# Reshaping a minibinder for a carrier domain, swap by swap

The target is a carrier domain-containing protein from Hyphomicrobiales, and the sequence here may be just one domain of it. The binding site spans helices and loops, with a hydrophobic patch bordered by charged side chains.

Target sequence: MSTIRQAVVDILVERGGDPSIDPGEALFTSGRLDSVAAVQIMLVLERDFGIDLAEADFDISRLDTLNDLEQLVSA

Starting design, a helical minibinder of 87 residues: SRAVRRELRRIRAFQEKLLRRIVKKDPNPAAVRRAHREAVGLFEADVARGPPLGALRAVFDRYAENLARFIVENDPDIRRSREAARQ

Here is the predicted structure of the unmutated complex.
């Protein structure tokens, strides 16, 4: 059973990137993750973690770091 | 049915949220809009077939997978970056 951290690592490795992630570093706004990775992560959140990203109180614009993703899935 | 309509409304709201996020960050916004339009088009064709509630997960998954594929096909910067990484 994969964690959200492992999913992000897998996506970074697929792109040939450095899999080390500081929990507070920007992933999407820094360009470490591209638009395809954003789609892949959103699919993982919906499919594997049961997260309803369409919920009105979910602020997708603030979802940028591993900390953000881990907080979302541990709620 | 009502349950199907409610789930489709949720999925369409997600599609719009996702579009707004990826268009803002992508080096080729027009390419992302084309990719999204194509993926939504296939999604709507699936919906027109009248899938039952239990099939909507698969319909959603196909939309997301198609969107990722179409972004690569339509965005030359993303395509080049991903091709370079495989070499």
């Amino acid at each position: 059973m994969s964690t959200i951290r492992q999913a992000v690592v897998d996506i970074l490795v697929e792109r040939g990137g450095d899999p080390s992630i500081d929990p507070g570093e920007a992933l999407f706004t820094s360009g470490r993750l591209d638009s395809v990775a954003a789609v892949q992560i959103m699919l993982v959140l919906e499919r594997d973690f049961g997260i309803d990203l369409a919920e009105a109180d979910f602020d997708i614009s603030r979802l940028d770091t591993l900390n953000d993703l881990e907080q979302l899935v541990s709620a | 049915s009502r349950a199907v309509r409610r789930e489709l409304r949720r999925i369409r709201a997600f599609q719009e949220k996702l579009l707004r996020r990826i268009v803002k960050k992508d080096p080729n916004p027009a390419a992302v809009r084309r990719a999204h339009r194509e993926a939504v088009g296939l999604f709507e064709a699936d919906v027109a077939r009248g899938p039952p509630l239990g099939a909507l997960r698969a319909v959603f998954d196909r939309y997301a997978e198609n969107l990722a594929r179409f972004i690569v096909e339509n965005d030359p910067d993303i395509r080049r970056s991903r091709e370079a990484a495989r070499q």

Each step makes one or two swaps in the binder and compares the variant with the incumbent, the best design so far. All structures and binding effects here are predicted by computation, not measured in a laboratory.

## 1. Ile71Ser and Ile78Val

What happens when two isoleucines shrink? Ile71, on binder helix 3, rests against the target's Ser35 and Val36, while Ile78, on helix 4, meets target Asp34.

Result: A large predicted loss of affinity leaves the starting design as the incumbent. The variant cannot be placed reliably on the target. Stripping nonpolar surface from position 71 is a plausible cause, but the two swaps are not tested separately.

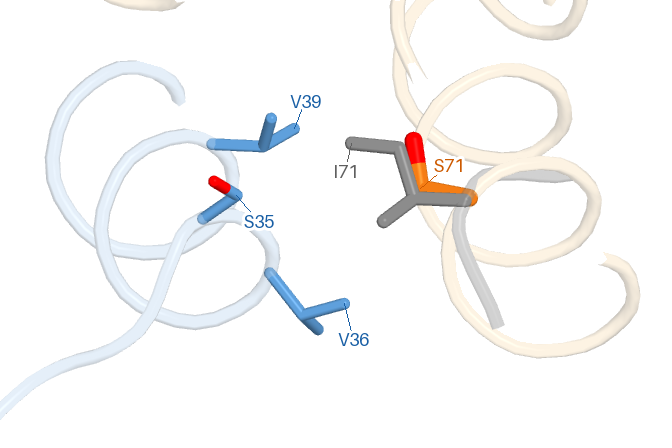
Ile71Ser, with the variant overlaid on the earlier design's pose, showing the old side chain in gray, the new one in orange and target Ser35, Val36 and Val39 in blue. Here and below, any dashes link polar atoms that lie close in one sampled model; the text counts only contacts that most of the models share.

## 2. Ile22Glu and Arg82Gln

How does the binder respond to gaining an acid and losing a base? Ile22, on helix 1, touches target Ser35. Arg82, on helix 4, forms a salt bridge with target Asp34 and lies against Val36 and the similarly charged Arg15.

Result: The pair is expected to reduce affinity and is dropped. No dependable binding arrangement emerges. The cost could come from putting charge at a nonpolar position, from losing the salt bridge, or both.

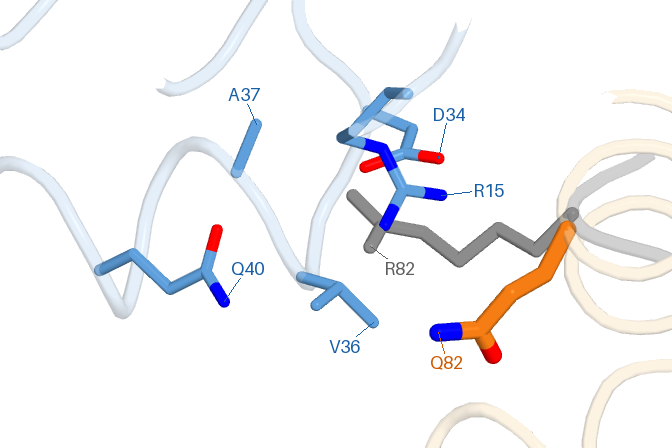
Arg82Gln beside target Arg15, Asp34 and Val36.

## 3. Arg21Phe

What does an aromatic ring do in place of Arg21? This helix 1 arginine leans on target Phe28 and hydrogen-bonds to the backbone of Ile60 and Leu63.

Result: The swap is expected to enhance affinity, and the variant becomes the incumbent. Phe21 nestles among the target's Phe28, Ala38, Met42, Ile60 and Leu63. All are nonpolar, so burying a ring here probably repays the lost hydrogen bonds. Binder Lys25 also comes to touch target Phe28.

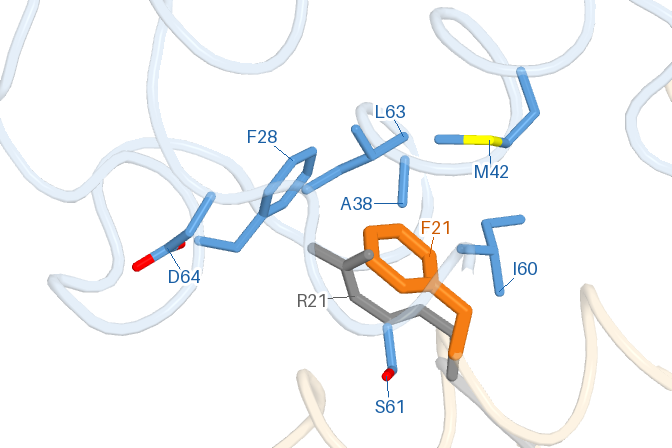
Arg21Phe among target Phe28, Ala38, Met42, Ile60 and Leu63.

## 4. Arg57Gly

What if Arg57 loses its side chain altogether? In the incumbent, this helix 3 residue holds its positive charge near the target's Arg47.

Result: Predicted affinity is essentially unchanged, and the incumbent stays. Gly57 only grazes target Arg47, which gains a salt bridge with binder Asp61. Any relief from repulsion may be offset by glycine's poor fit in a helix.

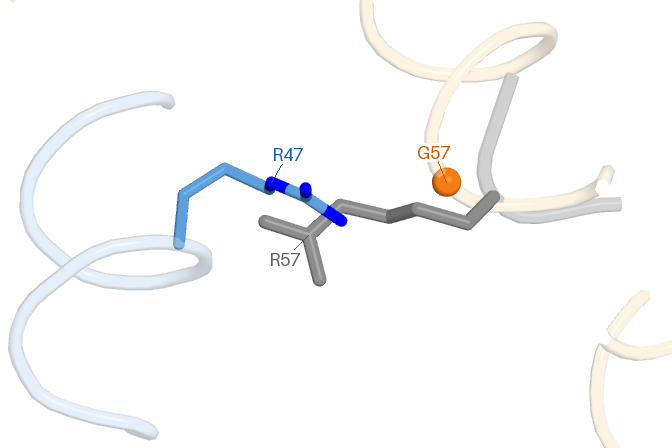
Arg57Gly next to target Arg47.

## 5. Leu19Glu and Val40Ala

Do swaps away from the interface matter? Neither Leu19, on binder helix 1, nor Val40, on helix 2, makes lasting contact with the target.

Result: There is no clear predicted gain or loss, so neither swap is kept. The new side chains also stay off the target, which probably explains the indifference.

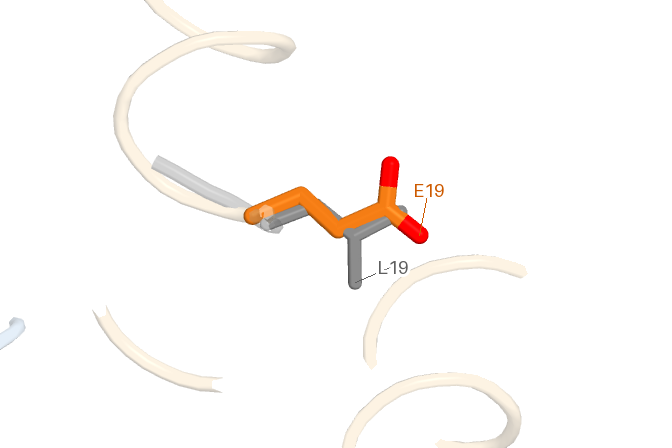
Leu19Glu, with no target residue near enough to draw.

## 6. Ala64Ser

What does a hydroxyl group do at position 64? Ala64, on helix 3, sits against the target's Leu43.

Result: Affinity is expected to hold steady, and the incumbent remains. Ser64 meets the same leucine, suggesting that either small side chain fits this spot.

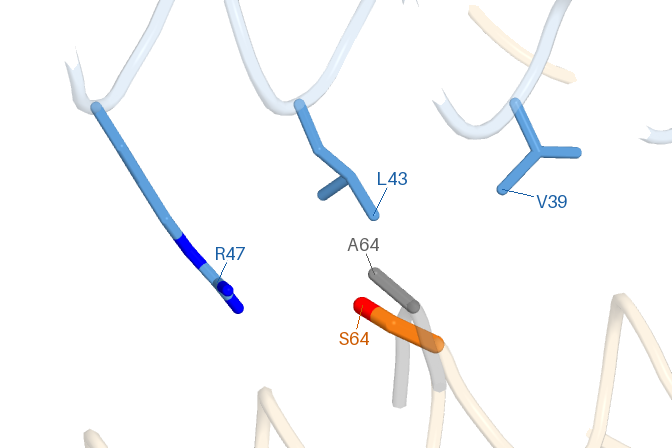
Ala64Ser near target Val39, Leu43 and Arg47.

## 7. Phe14Arg and Leu67Lys

How do positive charges fare in place of two hydrophobic residues? Phe14, on helix 1, contacts target Met42 and Leu53, and Leu67, on helix 3, contacts target Val39.

Result: The pair is expected to reduce affinity sharply and is discarded. The modelled complex is too uncertain to read contacts from. Burying charge against nonpolar side chains means giving up favorable interactions with water, a likely penalty at either position.

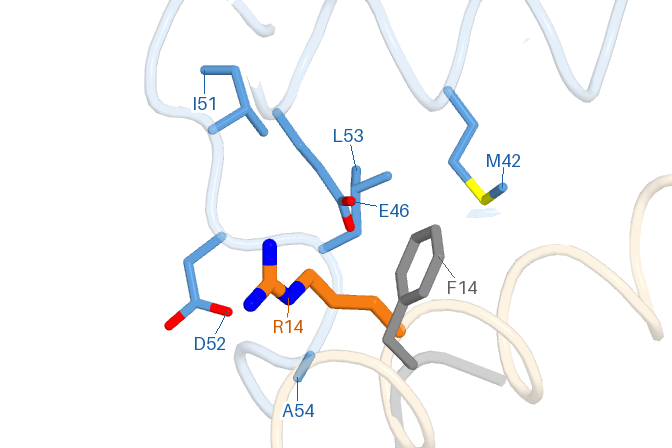
Phe14Arg with target Met42, Glu46, Asp52 and Leu53.

## 8. Phe14Tyr

What if position 14 keeps its ring and adds a hydroxyl? The incumbent's phenylalanine lies against target Met42 and Leu53.

Result: The prediction is a tie, so Phe14 stays. Tyr14 holds both contacts and adds a hydrogen bond to the backbone of target Met42, while binder Lys17 loses its bond to the backbone of target Phe58. The shared ring seems to be what counts.

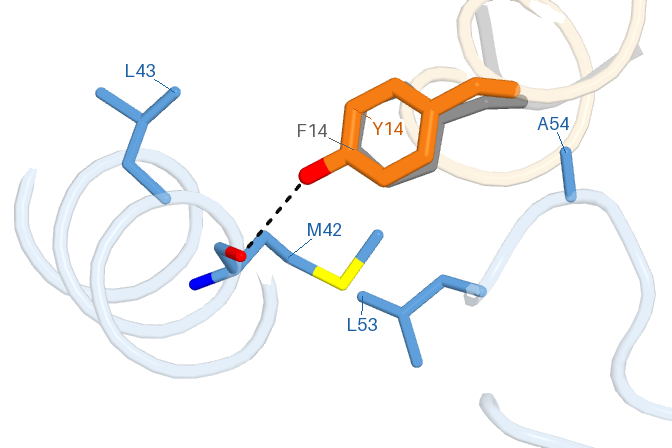
Phe14Tyr beside target Met42, Leu43, Leu53 and Ala54.

## 9. Ala68Val and Arg82Tyr

What comes of more nonpolar surface on helices 3 and 4? Ala68 just brushes target Val36 and Val39. Arg82 pairs with target Asp34 and touches Arg15 and Val36.

Result: Predicted affinity hardly moves, and neither swap is carried forward. Val68 reaches both target valines more fully. Tyr82 still touches target Arg15 and Val36, shedding both the repulsion and the salt bridge, and binder Ile71 loses contact with target Ser35. These changes may simply cancel.

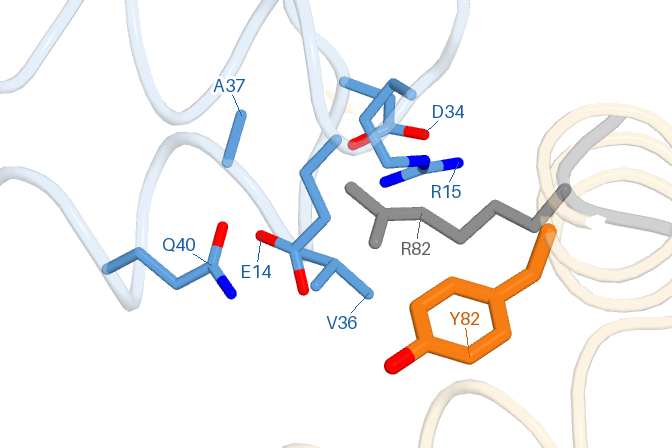
Arg82Tyr near target Arg15, Asp34 and Val36.

## 10. Lys17Trp

How does a bulky ring system compare with Lys17? This helix 1 lysine hydrogen-bonds to the target backbone at Leu53, Glu55 and Phe58, and touches Ala54.

Result: No appreciable change in affinity is expected, so the lysine remains. Trp17 keeps the bond to target Phe58 and lies against Met42, Leu53, Ala54 and Leu63. Nearby, binder Arg20 gains a salt bridge with target Asp57. The new contacts appear to make up for the lost hydrogen bonds without bettering them.

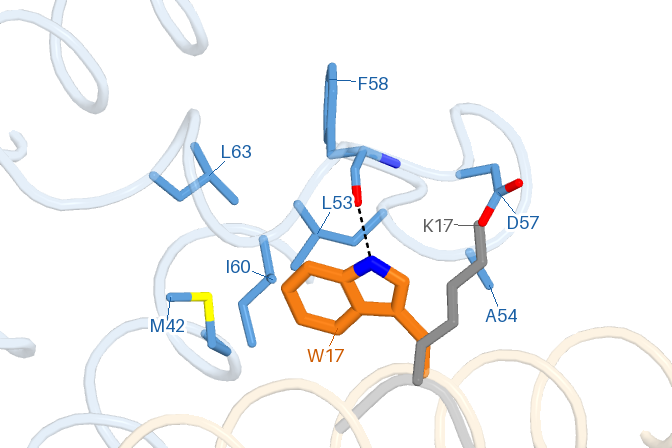
Lys17Trp among target Met42, Leu53, Ala54, Phe58 and Leu63.

## 11. Phe14Asn and Ile22Tyr

What if helix 1 gives up a ring at one position and gains one at another? Phe14 rests on target Met42 and Leu53, while Ile22 now only skims target Ser35, Ala38 and Val39.

Result: The predicted loss is large, and the incumbent stands. Asn14 hydrogen-bonds to target Glu46 and touches Leu53 and Ala54, but leaves Met42. Tyr22 meets target Ala38 and Val39, bonding to the latter's backbone. The contacts alone do not explain so steep a fall. Uncovering Met42 or crowding position 22 might be responsible.

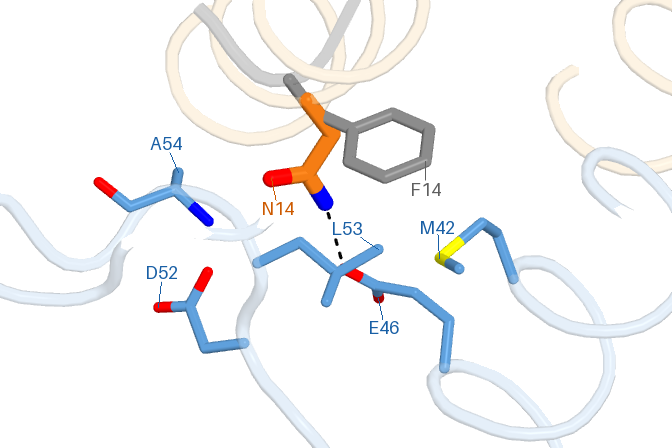
Phe14Asn with target Met42, Glu46, Leu53 and Ala54.

## 12. Arg10Thr and Asp26Glu

What follows from changing the polar contacts at either end of helix 1? Arg10 forms salt bridges with target Glu46 and Asp52. Asp26, in the loop after the helix, touches and hydrogen-bonds to target Ser35.

Result: These swaps are expected to reduce affinity and are set aside. Glu26 preserves the hydrogen bond, though it sits less snugly, and Thr10 makes only glancing contact with target Ala54. The missing salt bridges are the likelier cause, although neither swap is tested alone.

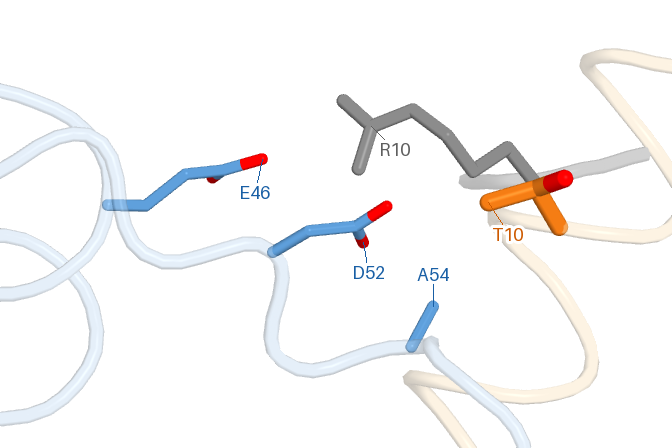
Arg10Thr near target Glu46, Asp52 and Ala54.

## 13. Lys17Glu and Arg57Met

What about reversing one positive charge and removing another? Lys17 donates hydrogen bonds to the target backbone at Leu53, Glu55 and Phe58, and Arg57 lies close to target Arg47.

Result: A predicted loss keeps the incumbent in place. Met57 rests against target Arg47, and Glu17 touches target Leu53 but makes none of the backbone bonds. Helix 4 also loses contacts. Since dropping Arg57 is neutral in step 4, suspicion falls on the glutamate, which cannot donate to backbone carbonyls and faces an acidic loop.

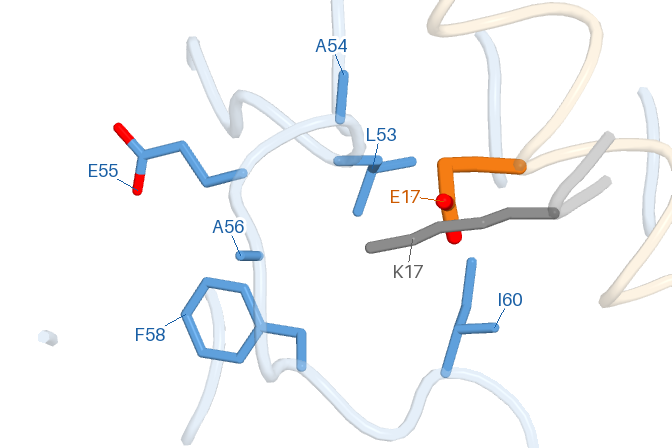
Lys17Glu beside target Leu53, Glu55 and Phe58.

## 14. Lys25Ile

How does a branched, nonpolar side chain do at position 25? Lys25, at the end of helix 1, touches the target's Phe28.

Result: A large predicted gain makes this variant the incumbent. Ile25 contacts both Phe28 and Ser35 on the target. Binder Lys17 also gains contact with target Ile60, and binder Ile22 with Ser35. Isoleucine probably covers the target's ring without the cost of partly burying a charge.

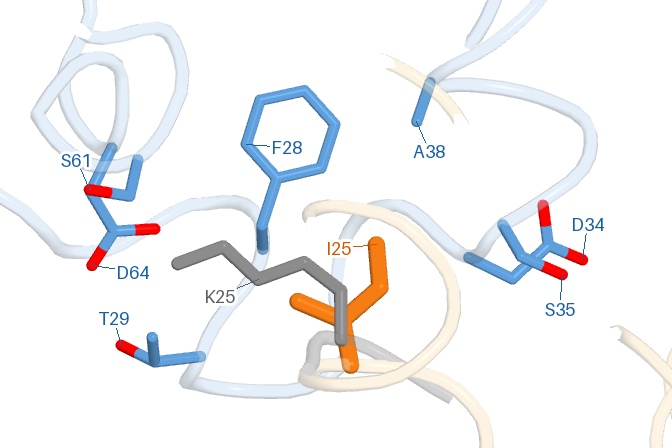
Lys25Ile with target Phe28, Thr29 and Ser35.

## 15. Phe14Trp

What does a larger aromatic side chain do at position 14? Phe14 still sits against target Met42 and Leu53.

Result: Predicted affinity stays about level, and phenylalanine is retained. Trp14 has the same partners, while binder Lys17 slips away from target Ile60. The site seems to accept the extra bulk without rewarding it.

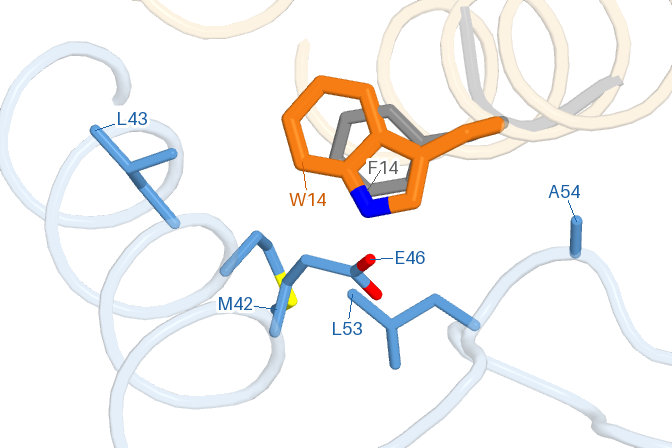
Phe14Trp beside target Met42, Glu46 and Leu53.

## 16. Ile22Leu and Asp61Arg

What happens when a change in branching accompanies a charge reversal? Ile22 touches target Ser35, and Asp61, on helix 3, forms a salt bridge with target Arg47.

Result: Together the swaps are expected to enhance affinity, and both join the incumbent. Leu22 reaches target Val39 as well as Ser35. Arg61 lies along target Leu43 and Glu46 and forms a salt bridge with the latter, despite the nearby positive charge of Arg47. Broader packing may underlie the gain, but neither swap can claim it alone.

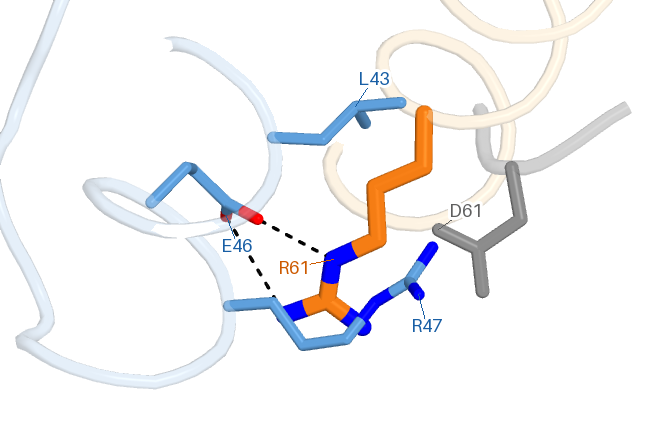
Asp61Arg with target Leu43, Glu46 and Arg47.

## What this target wants from a binder

The best design carries Arg21Phe, Ile22Leu, Lys25Ile and Asp61Arg. It shows a large predicted gain over the start, and its interface is modelled with confidence.

Final sequence: SRAVRRELRRIRAFQEKLLRFLVKIDPNPAAVRRAHREAVGLFEADVARGPPLGALRAVFRRYAENLARFIVENDPDIRRSREAARQ

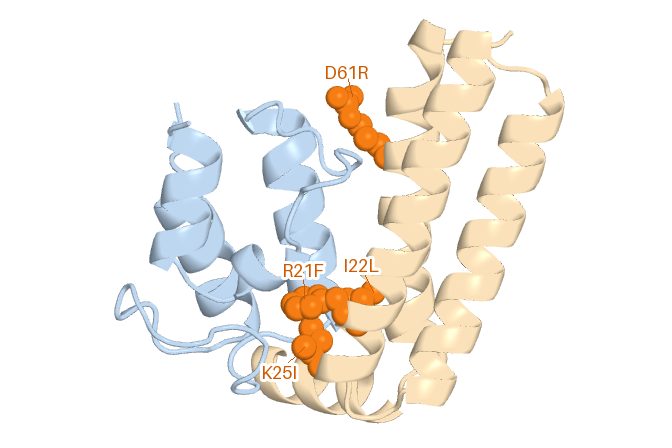
The final complex, with the target in pale blue, the binder in pale orange and the side chains that differ from the start as orange spheres.

The predictions favor a hydrophobic face on binder helix 1. Position 14 suits an aromatic ring over target Met42 and Leu53, with phenylalanine, tyrosine and tryptophan about equal. Phe21 and Ile25, both against target Phe28, each bring a predicted gain as single swaps. Leu18 and Leu22 complete this face. On helix 3, a small residue at 64 fits against target Leu43, while the nonpolar Leu67 and Ile71 cover target Val39 and Val36.

Around this core, the predictions favor complementary polar groups. In the final model, binder Arg10 pairs with target Asp52, binder Arg57 and Arg61 with target Glu46, binder Glu65 with target Arg47, and binder Arg82 with target Asp34, although Arg57 and Arg82 look replaceable in earlier variants. Position 17 accepts lysine or tryptophan, both able to donate a hydrogen bond to the backbone of target Phe58.

The warnings come from paired swaps and are less certain. The predictions argue against charged or small polar residues at binder positions 14, 22, 67 and 71, against an acid at 17, and against giving up the arginine at 10.